Student: A tryptophan sits beside a phenylalanine near the end of this target, a bacterial cupin type-2 domain-containing protein. How does a 93-residue minibinder meet it?

The target sequence: MHKEAAMRRPLNFRPVGIPLGMIGTQVLSAQQTPLKVALLLQTDVVGMEGKEVVVQFSELAPRATSGKHSHPGHEVAYVLEGSGTRDIEGMPPVTARAGDVFYIPSRKVHETKNASTTDPLKLLVFRIHEKGQPITVRIEDLYFWK

The starting binder: SIAAEIEALFKEVRESFADNLEEDMKMLKTIIDKLEKLYKELGLDNEKYKKQIKDYRKALKKIKKLDPEKQKKLLKDLVMKVKNAYNSVMYPH

Modelled complex:
Amino acid sequence: MHKEAAMRRPLNFRPVGIPLGMIGTQVLSAQQTPLKVALLLQTDVVGMEGKEVVVQFSELAPRATSGKHSHPGHEVAYVLEGSGTRDIEGMPPVTARAGDVFYIPSRKVHETKNASTTDPLKLLVFRIHEKGQPITVRIEDLYFWK
Amino acid sequence: SIAAEIEALFKEVRESFADNLEEDMKMLKTIIDKLEKLYKELGLDNEKYKKQIKDYRKALKKIKKLDPEKQKKLLKDLVMKVKNAYNSVMYPH
Repeated sequence: MHKEAAMRRPLNFRPVGIPLGMIGTQVLSAQQTPLKVALLLQTDVVGMEGKEVVVQFSELAPRATSGKHSHPGHEVAYVLEGSGTRDIEGMPPVTARAGDVFYIPSRKVHETKNASTTDPLKLLVFRIHEKGQPITVRIEDLYFWK
Repeated sequence: SIAAEIEALFKEVRESFADNLEEDMKMLKTIIDKLEKLYKELGLDNEKYKKQIKDYRKALKKIKKLDPEKQKKLLKDLVMKVKNAYNSVMYPH
């Protein structure tokens, strides 16, 4: 793959039902997205009615960003590969590398950026959040109708 | 890609909303159909996601039977509900 803006690449995913023990997102074609996601676990939490735990693998392409958003639950992300900057509202940006951990308190607006021009940022993400609410609220969508 | 197509349709719905409510509902139906395909590609074709898609289709059918003023209000809510579902699988962190 040559360097390319993420917006130029077509998008295709493999189903999340890929066999257990598989880590990573399968990219099906020359189509590329700024973000690849593989859902590894999604289950109700015994003893915590109304909550679910999600574990996922995520990959941000070089120079990609997640965009500003929030979740109705706490998030912890372990950096598997690469480095990234996590910008959480009201806090200075923090840079993390492979082996480091991000913590994002419930409902804090945040954004993850991969400033590398060549290397992906790969994360293992854990969240416990409330069911029955949007899992992701993107800030740009607060102004969707304007 | 299916995701890119969904995003383009959301943009079109936003930009042209209420110019023609019948067209808005057709675009949302297409978004729901493509979201179902996206779920299948992502391996999310389970009871939870099947029920979600069914509920969206049911809601859209109910909206189609209402007067235009109620259609406009409820259609806005349904568009955002579907977009939030899309965001949850495409922007989960």

Tutor: All structures here, and all verdicts on whether binding rises, falls or holds, are computed rather than measured. That aromatic pair, target F144 and W145, lies against binder F10, R14, F17, K76, V79 and M80. The binder's fourth helix continues along target P134 to D141, and its tail reaches the strands around target L35 and Q56. Each trial starts from the best design so far, the parent sequence.

Student: The first trial combines L42F, K83H and N87G. Binder L42 has no steady contact, K83 touches target F144 and salt-bridges D141, and N87 hydrogen-bonds to D141 beside T136 and R138. What happens?

Tutor: The combination is predicted to be harmful, and no reliable pose emerges. Histidine probably weakens the salt bridge, while glycine removes a hydrogen-bonding side chain and loosens helices, but their effects can't be separated from L42F.

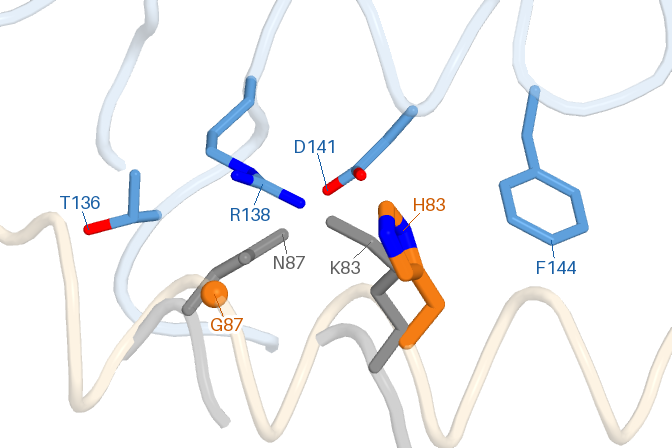
Binder K83H and N87G are shown with target T136, R138, D141 and F144, with old side chains gray, new ones orange and target residues blue. Dashes in these pictures mark polar contacts in a single prediction; some don't hold up in repeat predictions, and the text doesn't count them.

Student: What about L44Y? That loop leucine only grazes target L39.

Tutor: This is expected to be a stronger binder, and it becomes the parent sequence. The pose shifts as tyrosine rests on L39 and hydrogen-bonds to target Q56, while binder L42 and Y91 gain target V37 and S66, respectively. A longer side chain with a polar tip plausibly suits this partly greasy, partly polar surface.

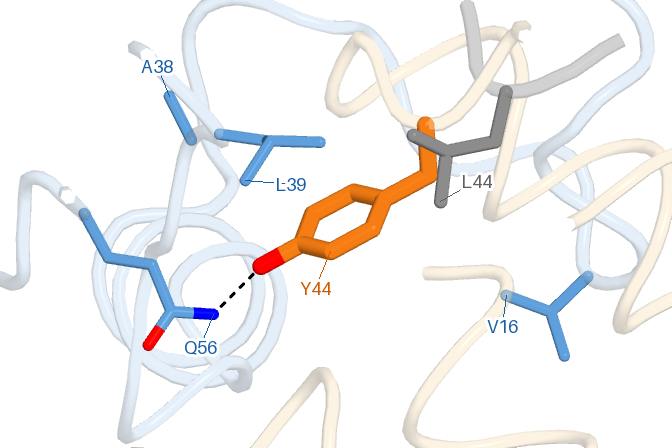
Binder L44Y is shown with target V16, A38, L39 and Q56.

Student: And R14K, where the first helix leans on target F144?

Tutor: The substitution is predicted to be harmless but brings no gain, so R14 stays. Lysine still touches F144, presumably because it also offers a long hydrocarbon stem with a positive tip.

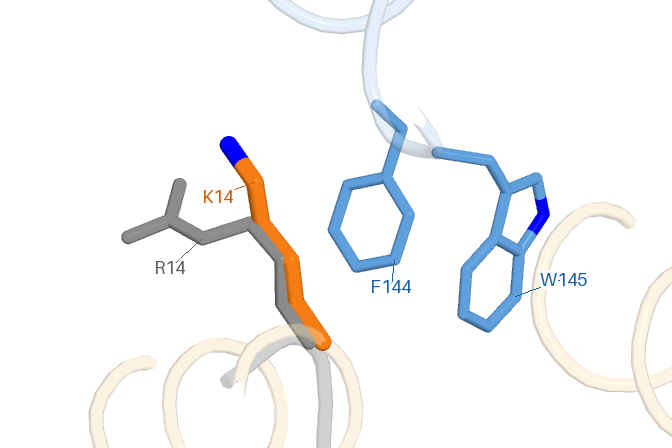
Binder R14K appears beside target F144 and W145.

Student: Suppose that same contact with F144 gets R14D instead.

Tutor: A far weaker binder is expected, with no dependable pose. Aspartate is probably too short and polar to cover the ring, and aromatic faces are poor partners for negative charge.

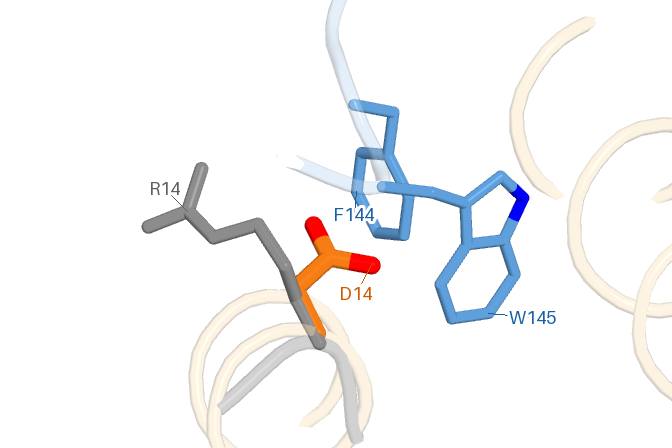
Binder R14D is laid onto the parent's pose near target F144 and W145.

Student: How about K48L with N84T? Binder K48 forms a salt bridge with target E52, and N84 sits against target P134.

Tutor: Together they are predicted to be very harmful, and the binder can't be placed with confidence. Leucine cannot keep the salt bridge, and branched threonine may suit the helix poorly. Either could be responsible.

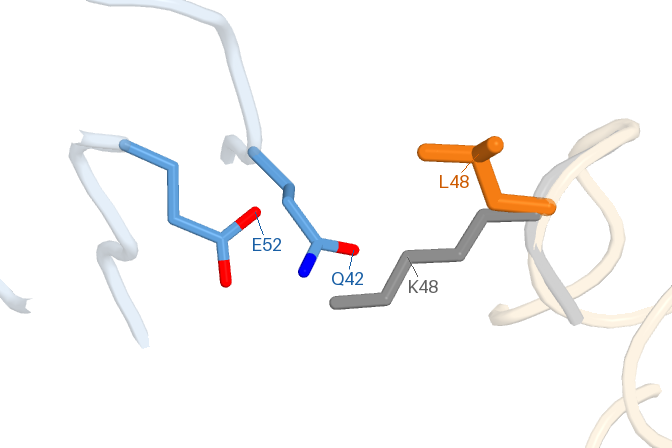
Binder K48L is laid onto the parent's pose near target Q42 and E52.

Student: What do R14L and Y44F do? The arginine touches target F144, and the tyrosine meets target L39 and Q56.

Tutor: Predicted binding is about unchanged, so the parent sequence stays. In a shifted pose, leucine reaches both F144 and W145, and phenylalanine lies against target V37, A38, L39 and Q56 without the hydrogen bond. Binder F10 and Y49 lose their contacts with F144 and Q42, so gains and losses may cancel.

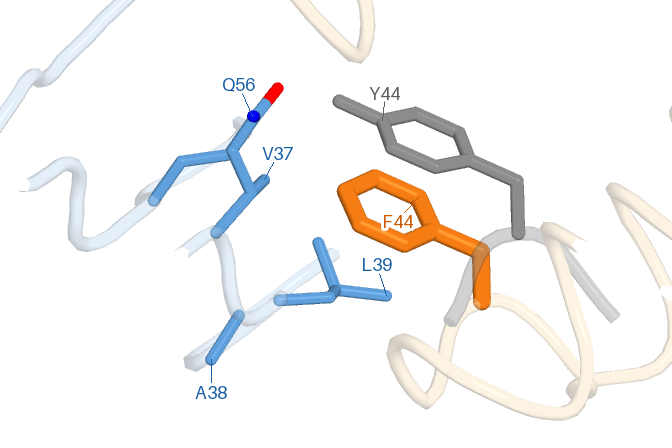
Binder Y44F is shown with target V37, A38, L39 and Q56.

Student: And Y44F paired with M80E? Binder M80 lies across target F144 and W145.

Tutor: This pairing is expected to give a weaker binder. F44 makes the same contacts as in the previous trial, while E80 touches and hydrogen-bonds to W145 but leaves F144. I suspect the cost lies in putting a charge on a greasy patch, although M80E is never tried alone.

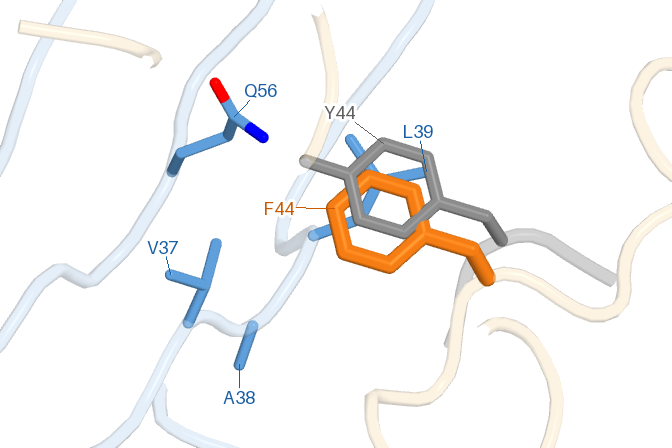
Binder Y44F, here from the variant with M80E, appears with target V37, A38, L39 and Q56.

Student: Next come D45E and P92S. Binder D45 has no steady partner. P92 touches target V37 and Q56, and its backbone hydrogen-bonds to H71 and R127.

Tutor: They are predicted to be helpful, and both are carried forward. Serine hydrogen-bonds to Q56 and keeps the backbone bond to R127, while E45 still has no partner. A small polar residue may fit the tail better, but some contacts disappear elsewhere and neither substitution is isolated.

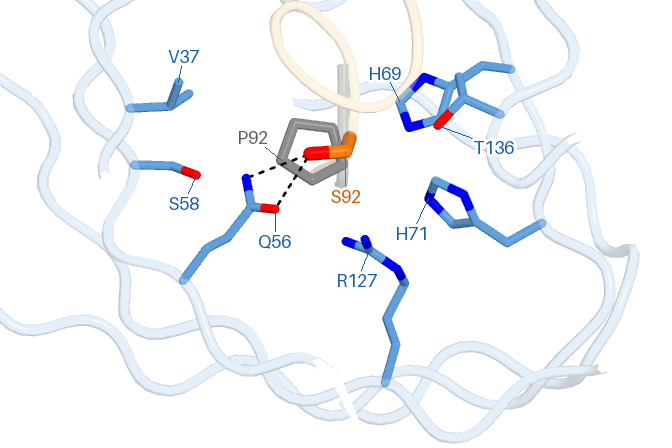
Binder P92S is shown among target V37, Q56, H71 and R127.

Student: What of F17E, N46S and K76W? Binder F17 and K76 both touch target W145, and N46 hydrogen-bonds to target Q42.

Tutor: The expected result is a much weaker binder, without a credible pose. Trading an aromatic ring for a charge while adding bulk nearby could spoil the seat for W145, and serine may fall short of Q42.

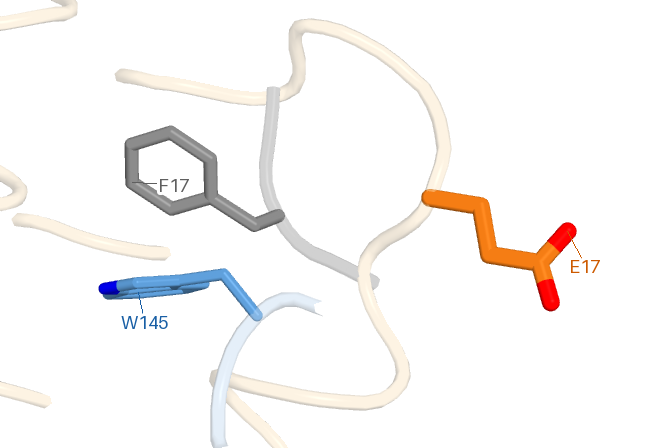
Binder F17E is laid onto the parent's pose beside target W145.

Student: And K76E alone, changing just that lysine against W145?

Tutor: It is predicted to be very harmful. Glutamate still touches W145, so the contacts don't explain the drop. One possibility is that the electron-rich ring prefers a positive neighbor to a negative one.

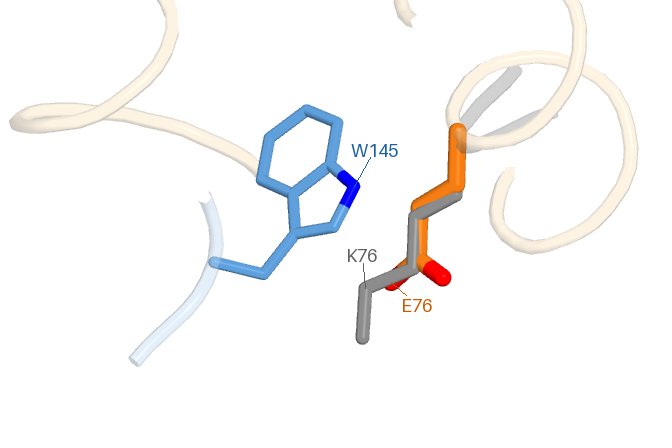
Binder K76E appears beside target W145.

Student: What about E15D and E47P, at binder positions with no lasting target contact?

Tutor: These are predicted to be harmless, and the parent sequence is unchanged. Neither new residue engages the target. Binder Y49 replaces N46 in hydrogen-bonding to target Q42, perhaps an even trade.

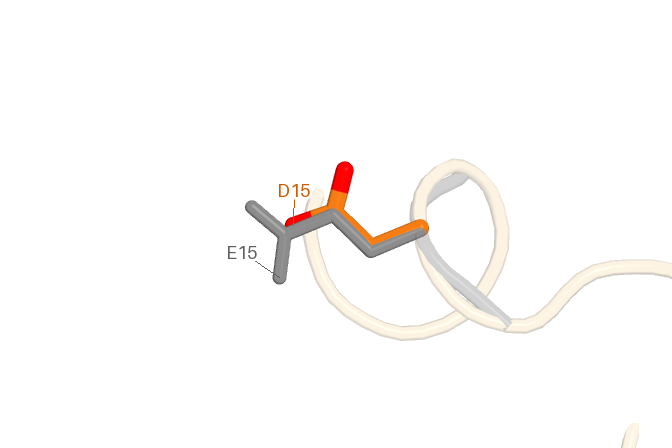
Binder E15D is shown with the old binder laid onto the new pose and no target residue near enough to draw.

Student: Now take R14K, E47P and N84Q together. R14 touches target F144, E47 has no partner, and N84 touches target P134.

Tutor: A stronger binder is expected, and all three enter the parent sequence. K14 and Q84 keep the same partners, and P47 has none. The Q42 hydrogen bond again passes to Y49, and binder F10 eases off F144. Glutamine suits helices better than asparagine, which might matter, but the contacts offer no clear explanation and the credit belongs to the set.

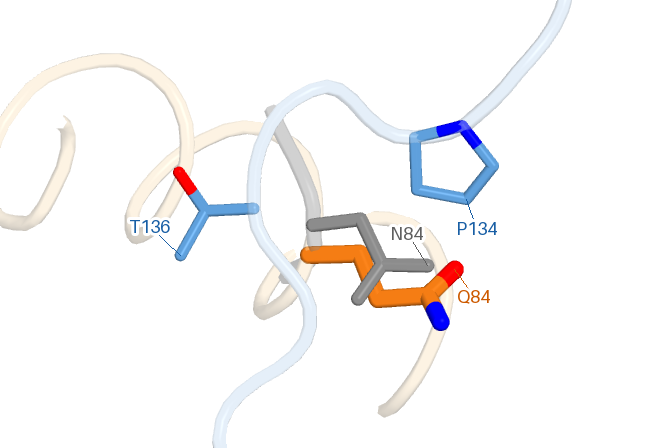
Binder N84Q is shown with target P134 and T136.

Student: What happens with A3P and L42P? Binder A3 has no steady contact, while L42 touches target V37 and pairs its backbone with L39.

Tutor: The pair is predicted to be helpful, and both are kept. P42 only brushes target K36, but the pose shifts. Binder G43 now forms backbone hydrogen bonds with target V37 and A38, and Y44 leaves L39 to hydrogen-bond to the backbone of target L35. Proline restricts the chain and lacks an amide hydrogen, so it may favor this new alignment along the strand, though A3P could contribute.

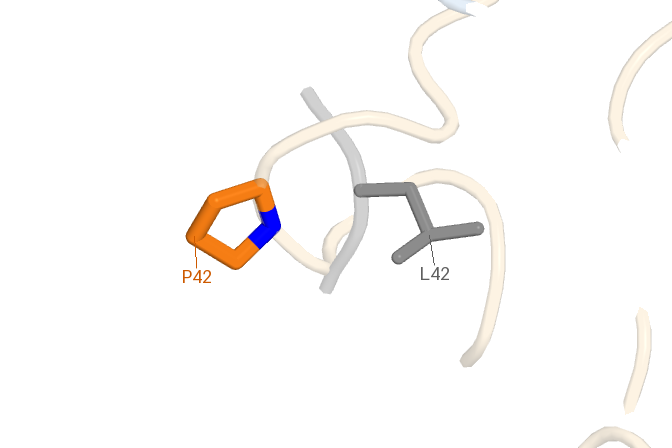
Binder L42P is shown with the old binder laid onto the new pose and no target residue within drawing range.

Student: Consider E45D, S92F and H93I. Binder E45 now touches target A38 and pairs backbones with L39. S92 hydrogen-bonds to target T136 and Q56. H93 nestles among target L35, V37, E59, L60 and S66, hydrogen-bonding to S58.

Tutor: That variant is expected to bind far more weakly. F92 lies against Q56 and R127, and I93 against L35, S58 and L123, but the hydrogen bonds to T136 and S58 vanish. The pose moves, D45 disengages, and G43 and Y44 lose their bonds to the strand. Greasy tail contacts apparently can't make up for the polar ones lost in both regions.

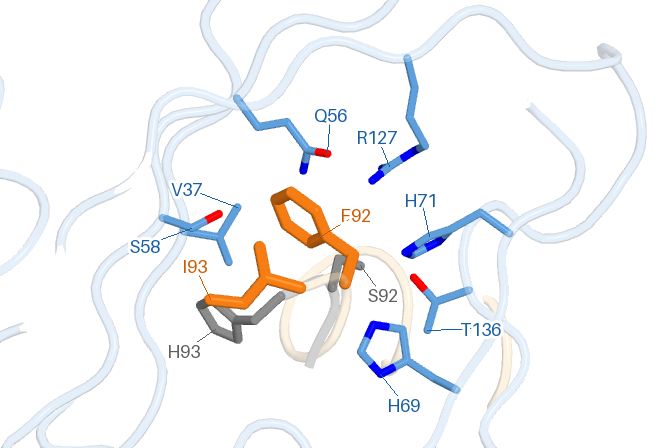
Binder H93I and S92F appear among target V37, Q56, S58, H69, R127 and T136.

Student: And F10M, P47G and S88A? Binder F10 just skims target F144, P47 now rests on target L39 and L41, and S88 touches target I135.

Tutor: They are predicted to be very harmful, leaving no trustworthy pose. Glycine would remove proline's contact surface and slacken the loop, but the other substitutions may share the blame.

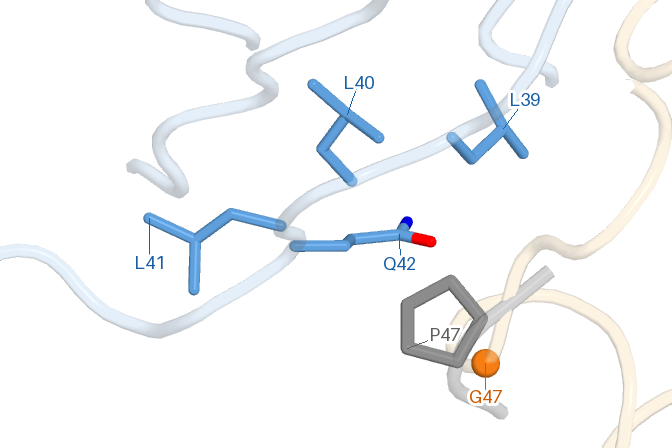
Binder P47G is laid onto the parent's pose near target L39, L40, L41 and Q42.

Student: What about F10Y alone, at that same light contact with F144?

Tutor: A much weaker binder is expected, and its placement is uncertain. So slight a contact hardly explains this. The added hydroxyl might disturb the binder's own packing or end up buried without a partner.

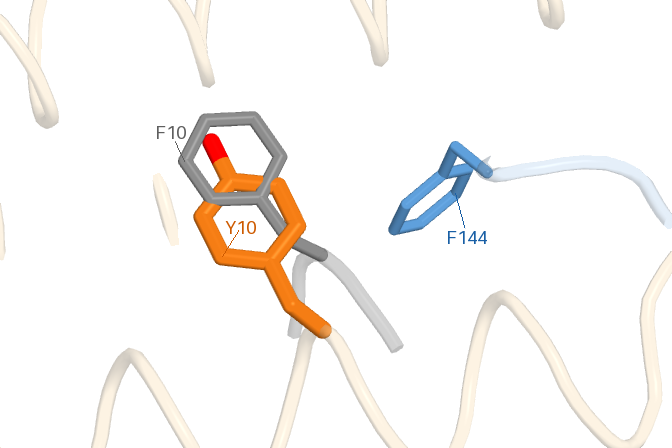
Binder F10Y is laid onto the parent's pose beside target F144.

Student: How does E45D fare with H93V? E45 holds target A38 and L39, and H93 fills the pocket around target S58.

Tutor: This is predicted to be harmful. Valine touches target S58 and T112 and keeps backbone bonds to H69 and T112, but loses the S58 hydrogen bond and much of histidine's reach. Again the pose shifts, D45 lets go, and G43 loses its strand pairing. Either smaller side chain could be the cause.

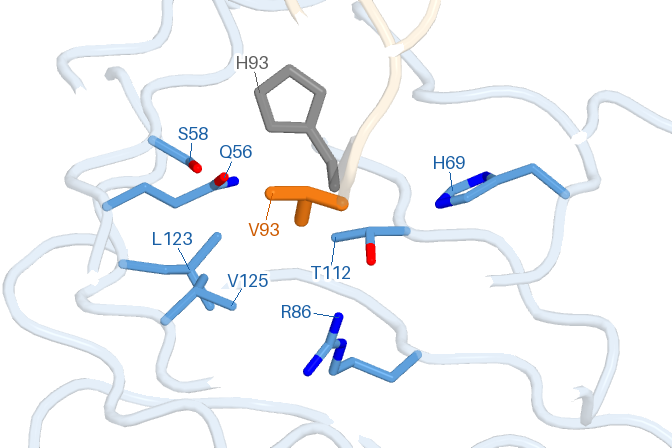
Binder H93V is shown among target Q56, S58, H69, T112 and V125.

Student: What if K14R, E45D and S92P restore the starting residues? K14 touches target F144, E45 lies along A38 and L39, and S92 meets V37, Q56 and T136.

Tutor: The result is expected to be a far weaker binder, with no convincing pose. Arginine and lysine looked interchangeable earlier, which casts suspicion on the other two. Proline cannot supply serine's hydroxyl, and E45D recurs in the weaker variants, though never alone. Residues tolerated in one pose may not suit another.

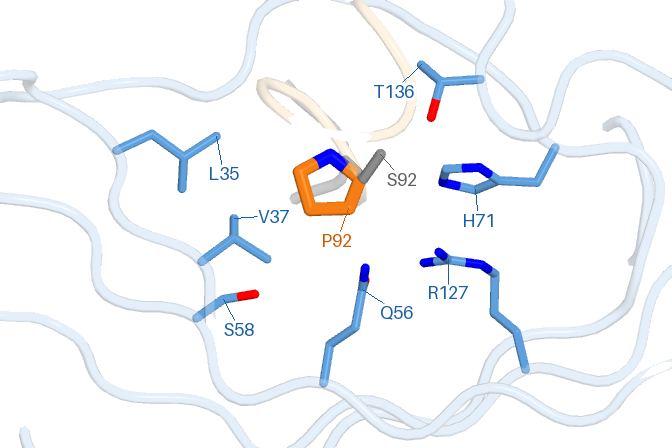
Binder S92P is shown with target V37, Q56, R127 and T136.

Student: Which design comes out best overall?

Tutor: The one carrying A3P, R14K, L42P, L44Y, D45E, E47P, N84Q and P92S. It is expected to be a far stronger binder than the start, and its interface is predicted with confidence.

Its sequence: SIPAEIEALFKEVKESFADNLEEDMKMLKTIIDKLEKLYKEPGYENPKYKKQIKDYRKALKKIKKLDPEKQKKLLKDLVMKVKQAYNSVMYSH

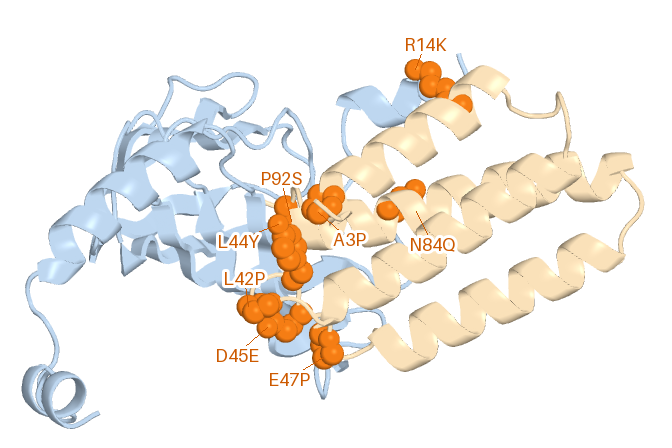
The final complex is shown with the target pale blue, the binder pale orange and side chains that differ from the start as orange spheres.

Student: So what does this target want from a binder?

Tutor: Around target F144 and W145, the predictions favor hydrophobic or long, positively charged side chains: binder F17, V79, M80, K76, and lysine or arginine at 14. Along the fourth helix, they favor keeping K83 and N87 as polar partners for target D141, with Q84 and S88 against P134 and I135.

Along the target strand from L35 to L39, they favor a loop that offers backbone hydrogen bonds through binder G43 and E45, with tyrosine at 44 and prolines at 42 and 47. In the tail, they favor a small hydroxyl side chain at 92 for target T136 and histidine at 93 for the pocket around S58.

The clearest things to avoid, each predicted from a single substitution, are acidic residues at binder 14 or 76 and tyrosine at 10. Combined substitutions also argue, less directly, against a charge at 17 or 80, glycine at 47 or 87, aspartate at 45 and greasy replacements in the tail.